Shaping a nanobody against a glyoxalase-like protein

The target is a glyoxalase-like domain-containing protein from Actinomycetes, possibly one domain of it.

Target sequence: MLDHLVYAGPDLADAVARVAAVTGVTPVPGGRHVGVGTANHLADLGAGMYLEVIGPDPEQPDPDAPRPFGIDDLTEPALVAWAVRTADIDATIAAARAHGFDPGDATEMSRETGDGETLRWRLTPPSVPGTLHPFLIDWGSTPHPTTRDLPSLPLLMVTGTHPDPDSVLAVTDALGLELLVRRAAKAGLTAALRTPEGRQVALS

Starting nanobody: QVQLVESGGGLVRTGGSLRLSCAASGSDLFSYISKWYRQAPGLQREWIATILIGVPNEYASSVEGRFTGSRENEETVYLYLNNLEPEDTAVYYCEVSRVLGSDKYWGQGTQVTVSS

The predicted pose of the binder on its target:
């Protein structure tokens, strides 16, 4: 199932402000990826899904390696990636490979919280920009981000555009997931969301 | 767990119209893709419409211009059948699947019969 959508921008505060302007909801601070040079803000998409708003962390020095999701090359905020939640990442990788999609190898990630707990999860490498291919995430016993009191932005629909829609659909088929993808010159994701006033808006 | 009930089928003459509905219980249909299928006697189930939010719906070429889908609330999806032909005689099924998920639910179907 969808774990989260990634809305990335070259300026984190501007990306958060753009989400707030479009939706009427301001994503709240999530965490800092120390050494990676990024931080995020979060909103609840309902049904155990969330929105990650990610960008450069101005309180960190510039990292040695490029930031994930092609952030260093962005000129404006956009939906750039999506993550698939799995309870068994090794089995999911093996099944995907058997169906012709290689998400890469899982790596373990951890960080300690300010109260001394160690948070651990496993994920596959970040998606190659412009492919719309997902990465996989396995939270294990770590409490999911949606267990926090996050501001609500119910997800109504996700659609994609891509110069070669079959390349995206081959991946979603290999994972047993459904996504509508239309042919267009530029790869993109669009999320339809419900605002607190009950209106439908789009984020892309 | 989502349960779906289709209704609105019946007997209609060629050129007639019907409105089918697909009502959910046990959940709303937030973050679900809604589709309509039909199955004529002795044939395989055929996709006919996908009801989308924020972009135009998609239709099979056999029904485009005659059938129109809509989602009027969180629990019900409609299919308006216009200019019906005898070849449209089938059992019509509603299916919902979670966007970027694997949950999939089917209704039991509603019969449409088009007489000449």
């Amino acid at each position: 199932m969808l774990d989260h959508l990634v809305y990335a921008g070259p300026d984190l505060a501007d990306a958060v402000a753009r989400v707030a302007a479009v939706t009427g909801v301001t994503p709240v601070p999530g965490g800092r990826h120390v050494g990676v040079g990024t931080a995020n803000h979060l909103a609840d998409l309902g049904a155990g899904m969330y929105l990650e708003v990610i960008g450069p962390d101005p309180e960190q020095p510039d990292p040695d390696a490029p930031r994930p999701f092609g952030i260093d090359d962005l000129t404006e905020p956009a939906l750039v990636a999506w993550a698939v939640r799995t309870a068994d990442i090794d089995a999911t990788i093996a099944a995907a490979r058997a169906h012709g999609f290689d998400p890469g190898d899982a790596t373990e990630m951890s960080r300690e919280t300010g109260d001394g707990e160690t948070l651990r999860w496993r994920l596959t490498p970040p998606s190659v920009p412009g492919t719309l291919h997902p990465f996989l995430i396995d939270w294990g016993s770590t409490p999911h981000p949606t267990t926090r009191d996050l501001p609500s932005l119910p997800l109504l629909m996700v659609t994609g555009t891509h110069p070669d829609p079959d390349s995206v659909l081959a991946v979603t088929d290999a994972l047993g997931l459904e996504l509508l993808v239309r042919r267009a010159a530029k790869a993109g994701l669009t999320a339809a969301l419900r605002t607190p006033e009950g209106r439908q808006v789009a984020l892309s | 767990q989502v349960q779906l009930v289709e209704s609105g089928g019946g007997l209609v003459r060629t050129g007639g119209s019907l409105r089918l509905s697909c009502a959910a219980s046990g959940s709303d249909l937030f973050s679900y893709i809604s589709k309509w299928y039909r199955q004529a006697p002795g044939l395989q189930r055929e996709w006919i419409a996908t009801i989308l939010i924020g972009v135009p719906n998609e239709y099979a070429s056999s029904v485009e211009g005659r059938f129109t889908g809509s989602r009027e609330n969180e629990e019900t999806v409609y299919l308006y059948l216009n200019n019906l032909e005898p070849e449209d005689t089938a059992v019509y099924y509603c299916e919902v699947s979670r966007v970027l998920g694997s949950d999939k639910y089917w209704g039991q179907g509603t019969q449409v019969t088009v007489s000449s």

All structures and binding changes here are computed predictions, not observations. Numbering is sequential along each chain rather than by an antibody scheme, and every change is to the binder.

The starting design engages the target with all three binding loops. In CDR1, S31 pairs its backbone with target L155 and L156, and K35 forms a salt bridge with target E178. CDR2 lies across target L156, L180, R182 and Q200. In CDR3, L100 pairs its backbone with target L2 and E178. Each variant is built on the best design so far, called the working design.

What would you expect S31G and L100V to do to binding?

Result: The model predicts weakening. In CDR1, G31 loses the backbone hydrogen bond to target L156, perhaps through added flexibility. In CDR3, the shorter V100 keeps its backbone bonds but no longer reaches target V158 or L179.

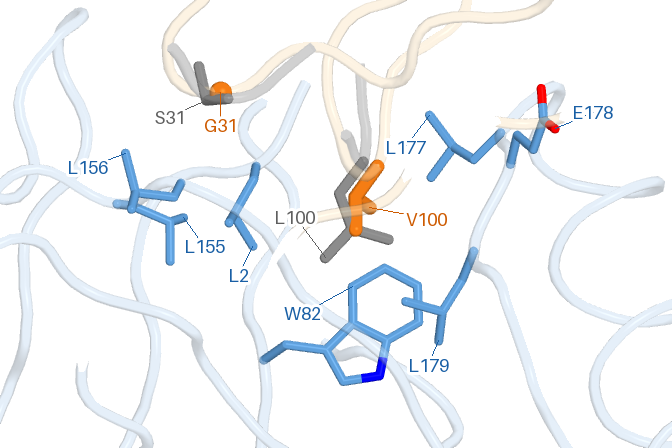
L100V and S31G near target L2, W82, L155 and L156, with old side chains gray, new ones orange and target residues blue. Here and below, any dashes link polar atoms that lie close in one sampled model; only those that persist from model to model count as bonds in the text.

Do V55H and N57S improve predicted affinity over the working design?

Result: No, it is poorer. In CDR2, V55 rests against target R182 and N57 grazes it. The variant cannot be placed reliably, so the cause is unclear.

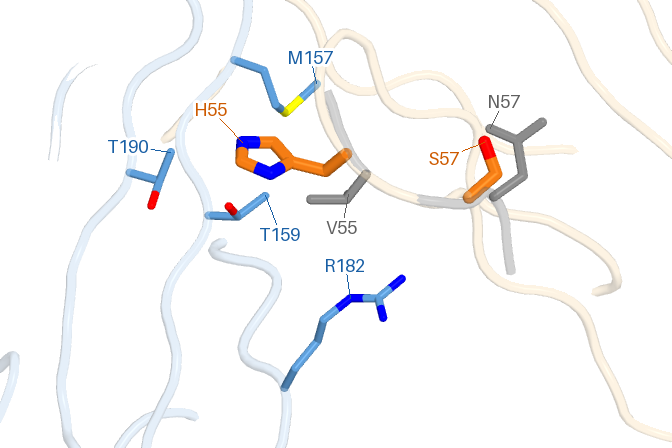
V55H and N57S near target T159 and R182.

Up, down or flat: predicted binding after I53L and G101T?

Result: Sharply down. I53 in CDR2 contacts target L156 and Q200, while G101 in CDR3 skims target G176 through E178. No dependable pose emerges, but altered branching or added bulk could spoil the fit.

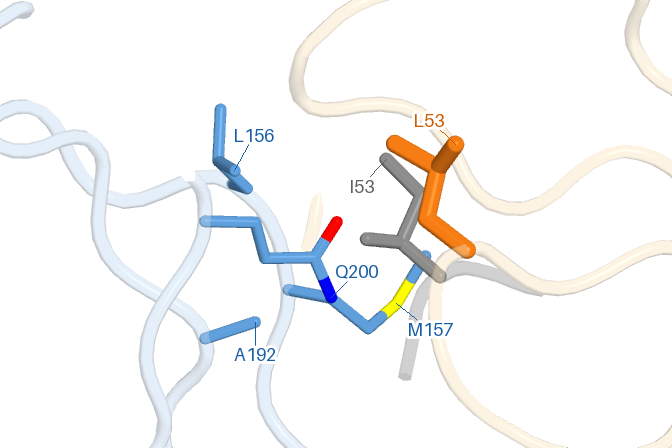
I53L near target L156 and Q200.

How should L52I and L100F affect binding?

Result: They are predicted to weaken it greatly. L52 in CDR2 leans on target L180, and L100 nestles among target L2, W82, V158 and L179. The new pose is uncertain, though an aromatic ring may be too large for that space.

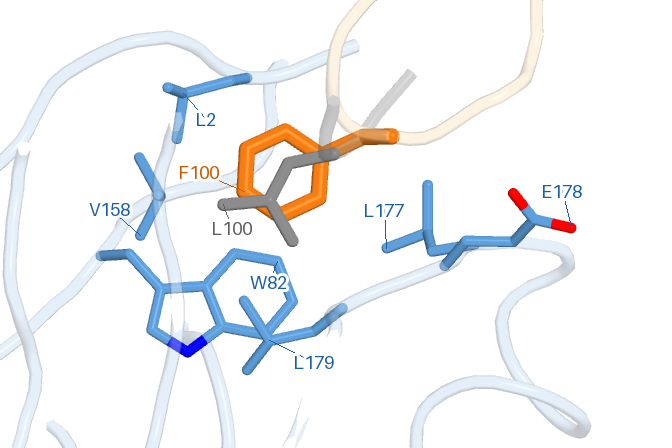
L100F near target L2, W82, V158 and L179.

Would S31G with E58M give better modelled affinity?

Result: No, far poorer. Methionine cannot make the salt bridge that E58 in CDR2 forms with target R182, and glycine may again loosen CDR1. Without a trustworthy pose, both explanations are tentative.

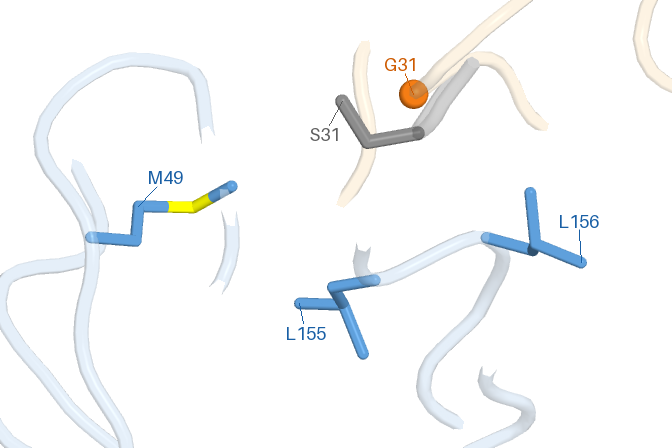
S31G near target L155 and L156.

Does computed binding rise, fall or hold after I53S and G101Y?

Result: It falls steeply, and the pose is unresolved. Serine removes nonpolar surface that meets target L156, while tyrosine puts a large ring where the binder had no side chain.

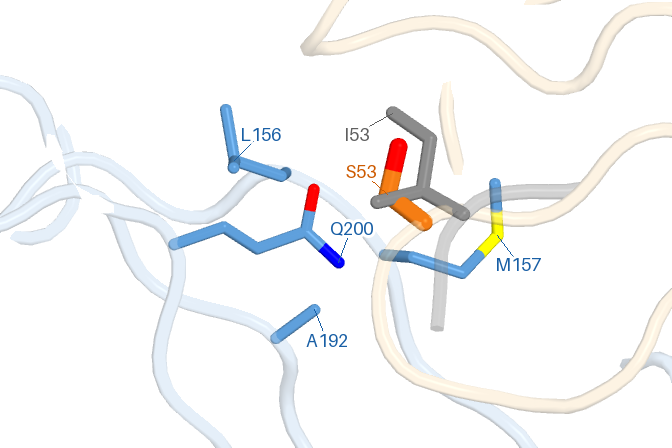
I53S near target L156 and Q200.

What, if anything, do you expect from K35R and N57E?

Result: Little predicted difference, so the starting design stays. R35, still positive, preserves the salt bridge to target E178. E57 finds no steady partner, and neighboring CDR2 residues lose contacts with target L156 and R182.

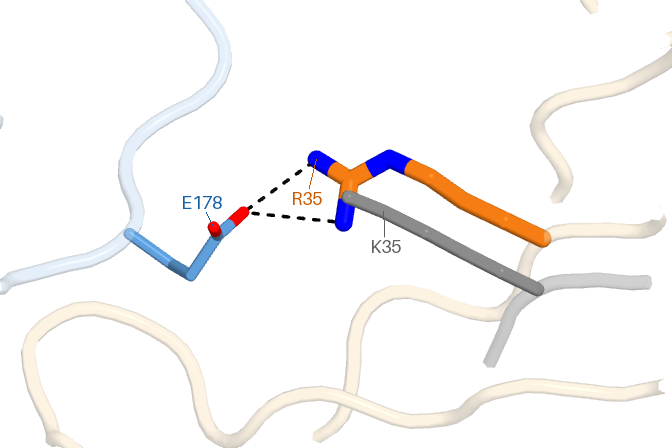
K35R beside target E178.

Do S31A and G54L raise predicted affinity?

Result: Yes, greatly, and this becomes the working design. A31 gives up the backbone bond to target L156 but packs against target L155. In CDR2, G54 only brushed target Q200, whereas L54 covers target A192, Q200, V201 and A202. Binder I53 also gains target M157 and A192. Added nonpolar burial plausibly helps, though neither change is tested alone.

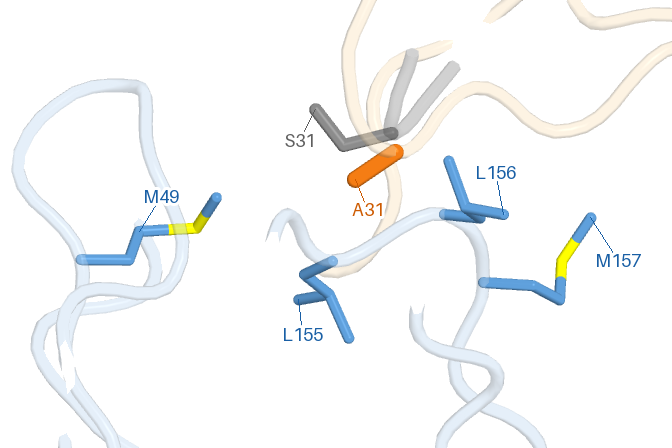
S31A near target M49, L155 and L156.

Up, down or flat in the model: L52N with S97F?

Result: Far down, and the working design stands. N52 still meets target M157 and L180, but offers them a polar amide. In CDR3, F97 replaces serine with a bulky ring against target E178. Binder residues 31, 53 and 54 all lose some packing, suggesting a disturbed fit.

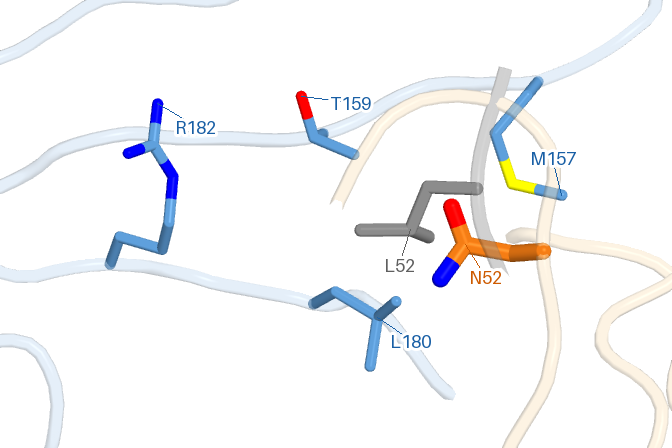
L52N near target M157 and L180.

What might F30N and L100G do to binding strength?

Result: The prediction is stronger binding, and both are kept. In CDR1, N30 only grazes target P154, where phenylalanine packed. G100 surrenders leucine's packing but adds a backbone bond to target M1. Meanwhile, binder A31 gains target M49 and recovers its bond to target L156. Shedding bulk may let the backbones settle together.

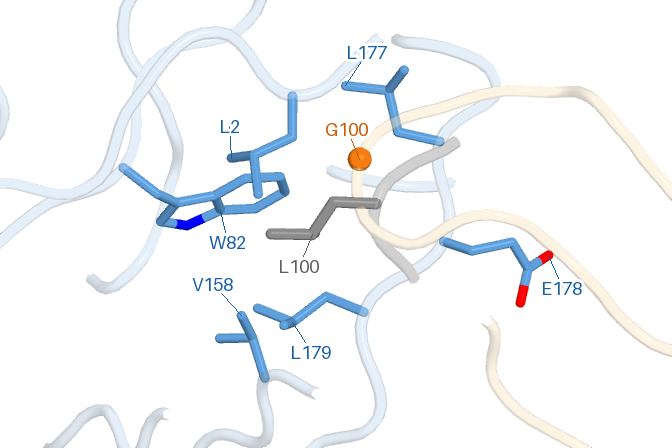
L100G near target L2, W82 and E178.

Is computed affinity better with S97R and K104R?

Result: No, poorer, so neither is kept. In CDR3, R97 gains a salt bridge to target E178, but R104 loses the one lysine made. Binder A31 also loses hold of target M49 and L155, so the trade may unsettle CDR1.

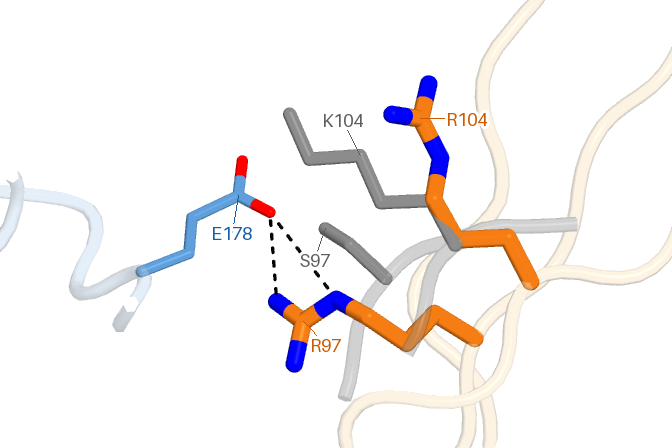
S97R and K104R near target E178.

Which way does predicted binding go after A31F and S102N?

Result: Down, leaving the working design unchanged. F31 reaches target A47 but loses both packing and backbone bonding with target L155, suggesting the ring is too big. In CDR3, N102 skims target G176 much as serine did.

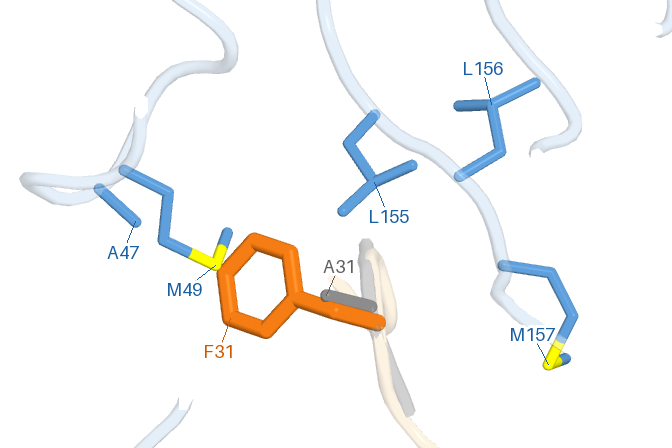
A31F near target A47, M49 and L155.

What would you forecast for N30W and S102R?

Result: Weaker modelled binding, so both are dropped. W30 packs against target P154 and L156, and R102 hydrogen-bonds to the backbone of target L175. However, binder G101 loses its backbone bond to target E178, and framework T50 and E74 lose packing. The large side chains may displace the binder.

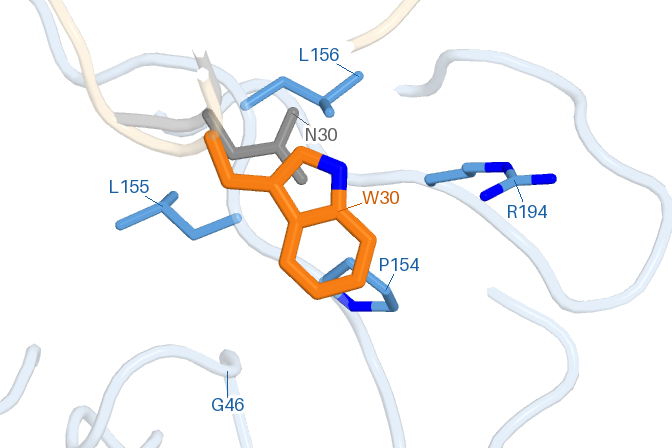
N30W near target P154 and L156.

Do L52M and V99K improve expected affinity?

Result: No, it is far poorer, and they are discarded. L52 sits on target M157 and L180, and V99 in CDR3 on target V158. No reliable pose is found, but a charge would likely suit this nonpolar patch badly.

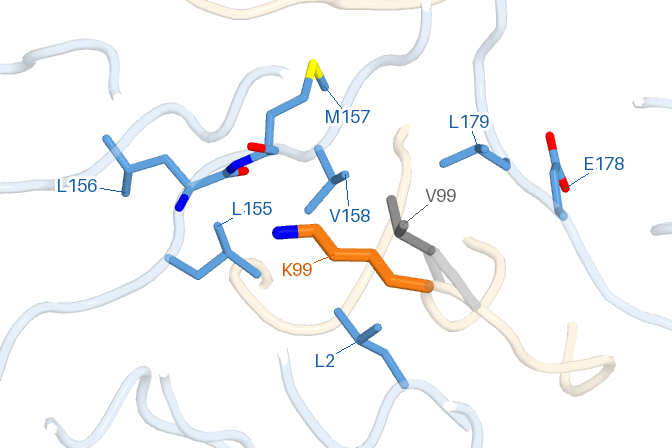
V99K near target M157 and V158.

Up, down or flat: computed binding after S97A and V99I?

Result: Up, and both carry forward. A97 stays against target E178, while the extra carbon of I99 extends its contact from target V158 to M157. That may offset the loss of bonds from binder K104 to target E178 and binder G100 to target M1.

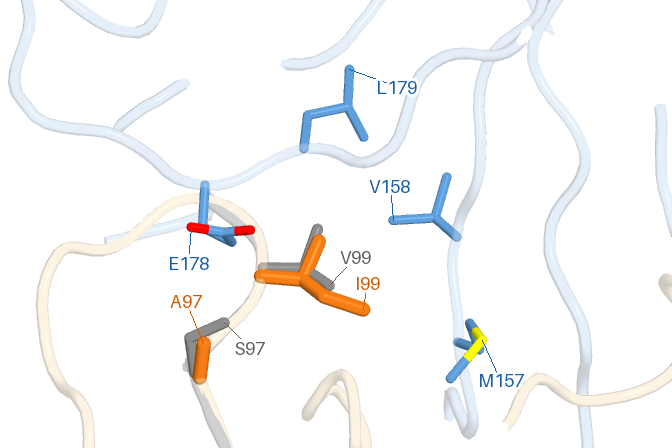
V99I and S97A near target M157, V158 and E178.

How would you expect I33L and V55Q to affect binding?

Result: They are predicted to strengthen it, giving a new working design. In CDR1, L33 keeps target E178 and L180 and adds M157. Valine at 55 had only slight contact with target T159 and R182, whereas glutamine's longer, polar side chain hydrogen-bonds to both.

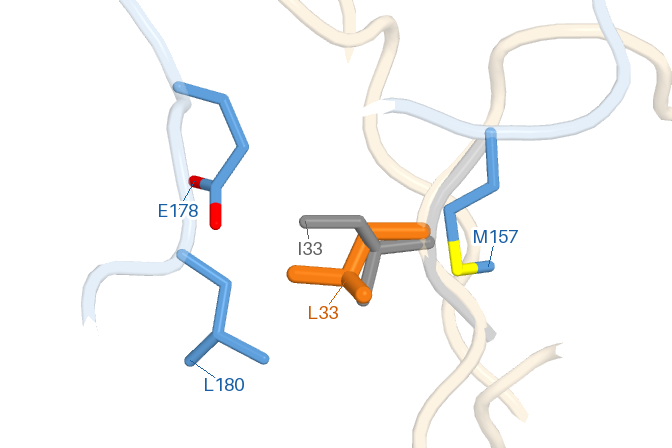
I33L near target M157, E178 and L180.

Do A31S and G101S give better predicted affinity?

Result: No, far poorer, and neither is adopted. S31 keeps its backbone bonds but loses target M49, while S101 retains the bond to target E178. These contacts hardly explain so large a drop, though every variant replacing G101 fares badly.

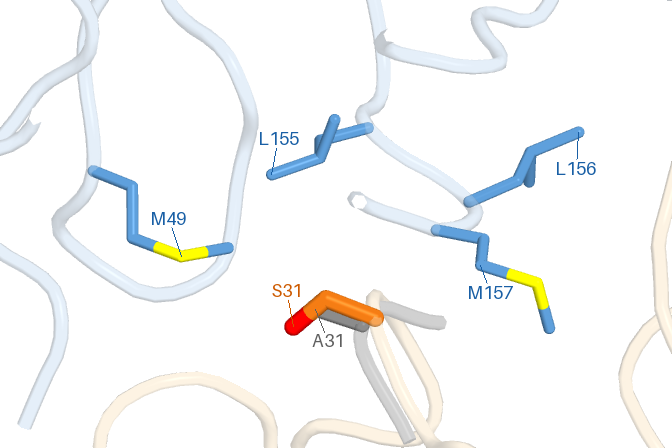
A31S near target M49, L155 and L156.

The best design carries F30N, S31A, I33L, G54L, V55Q, S97A, V99I and L100G. Its predicted binding is far better than that of the starting design, and its interface is modelled with confidence.

Final sequence: QVQLVESGGGLVRTGGSLRLSCAASGSDLNAYLSKWYRQAPGLQREWIATILILQPNEYASSVEGRFTGSRENEETVYLYLNNLEPEDTAVYYCEVARIGGSDKYWGQGTQVTVSS

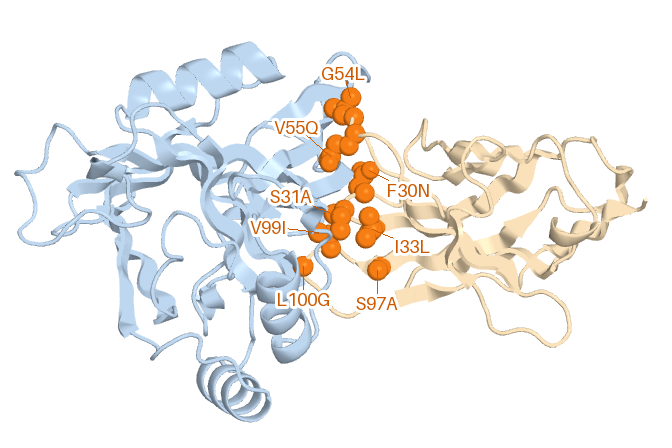
The final complex, with the target pale blue, the binder pale orange and changed side chains as orange spheres.

Because changes come in pairs, preferences at single positions remain inferences. The predictions favor small binder residues where backbones meet: A31 against target L155 and L156, and G100 and G101 along target L2 and E178, with A97 nearby. They favor aliphatic side chains over the nonpolar surface: binder L33, L52, I53 and I99 around target M157, and L54 on target Q200 through A202. At the polar edge, they favor binder Q55 bonding to target T159 and R182, and E58 pairing with target R182.

The predictions argue against aromatic bulk at binder positions 30, 31, 97 and 100, a charge at 99, and replacing L52, I53 or G101. New contacts appear to help most when they leave the backbone pairing intact.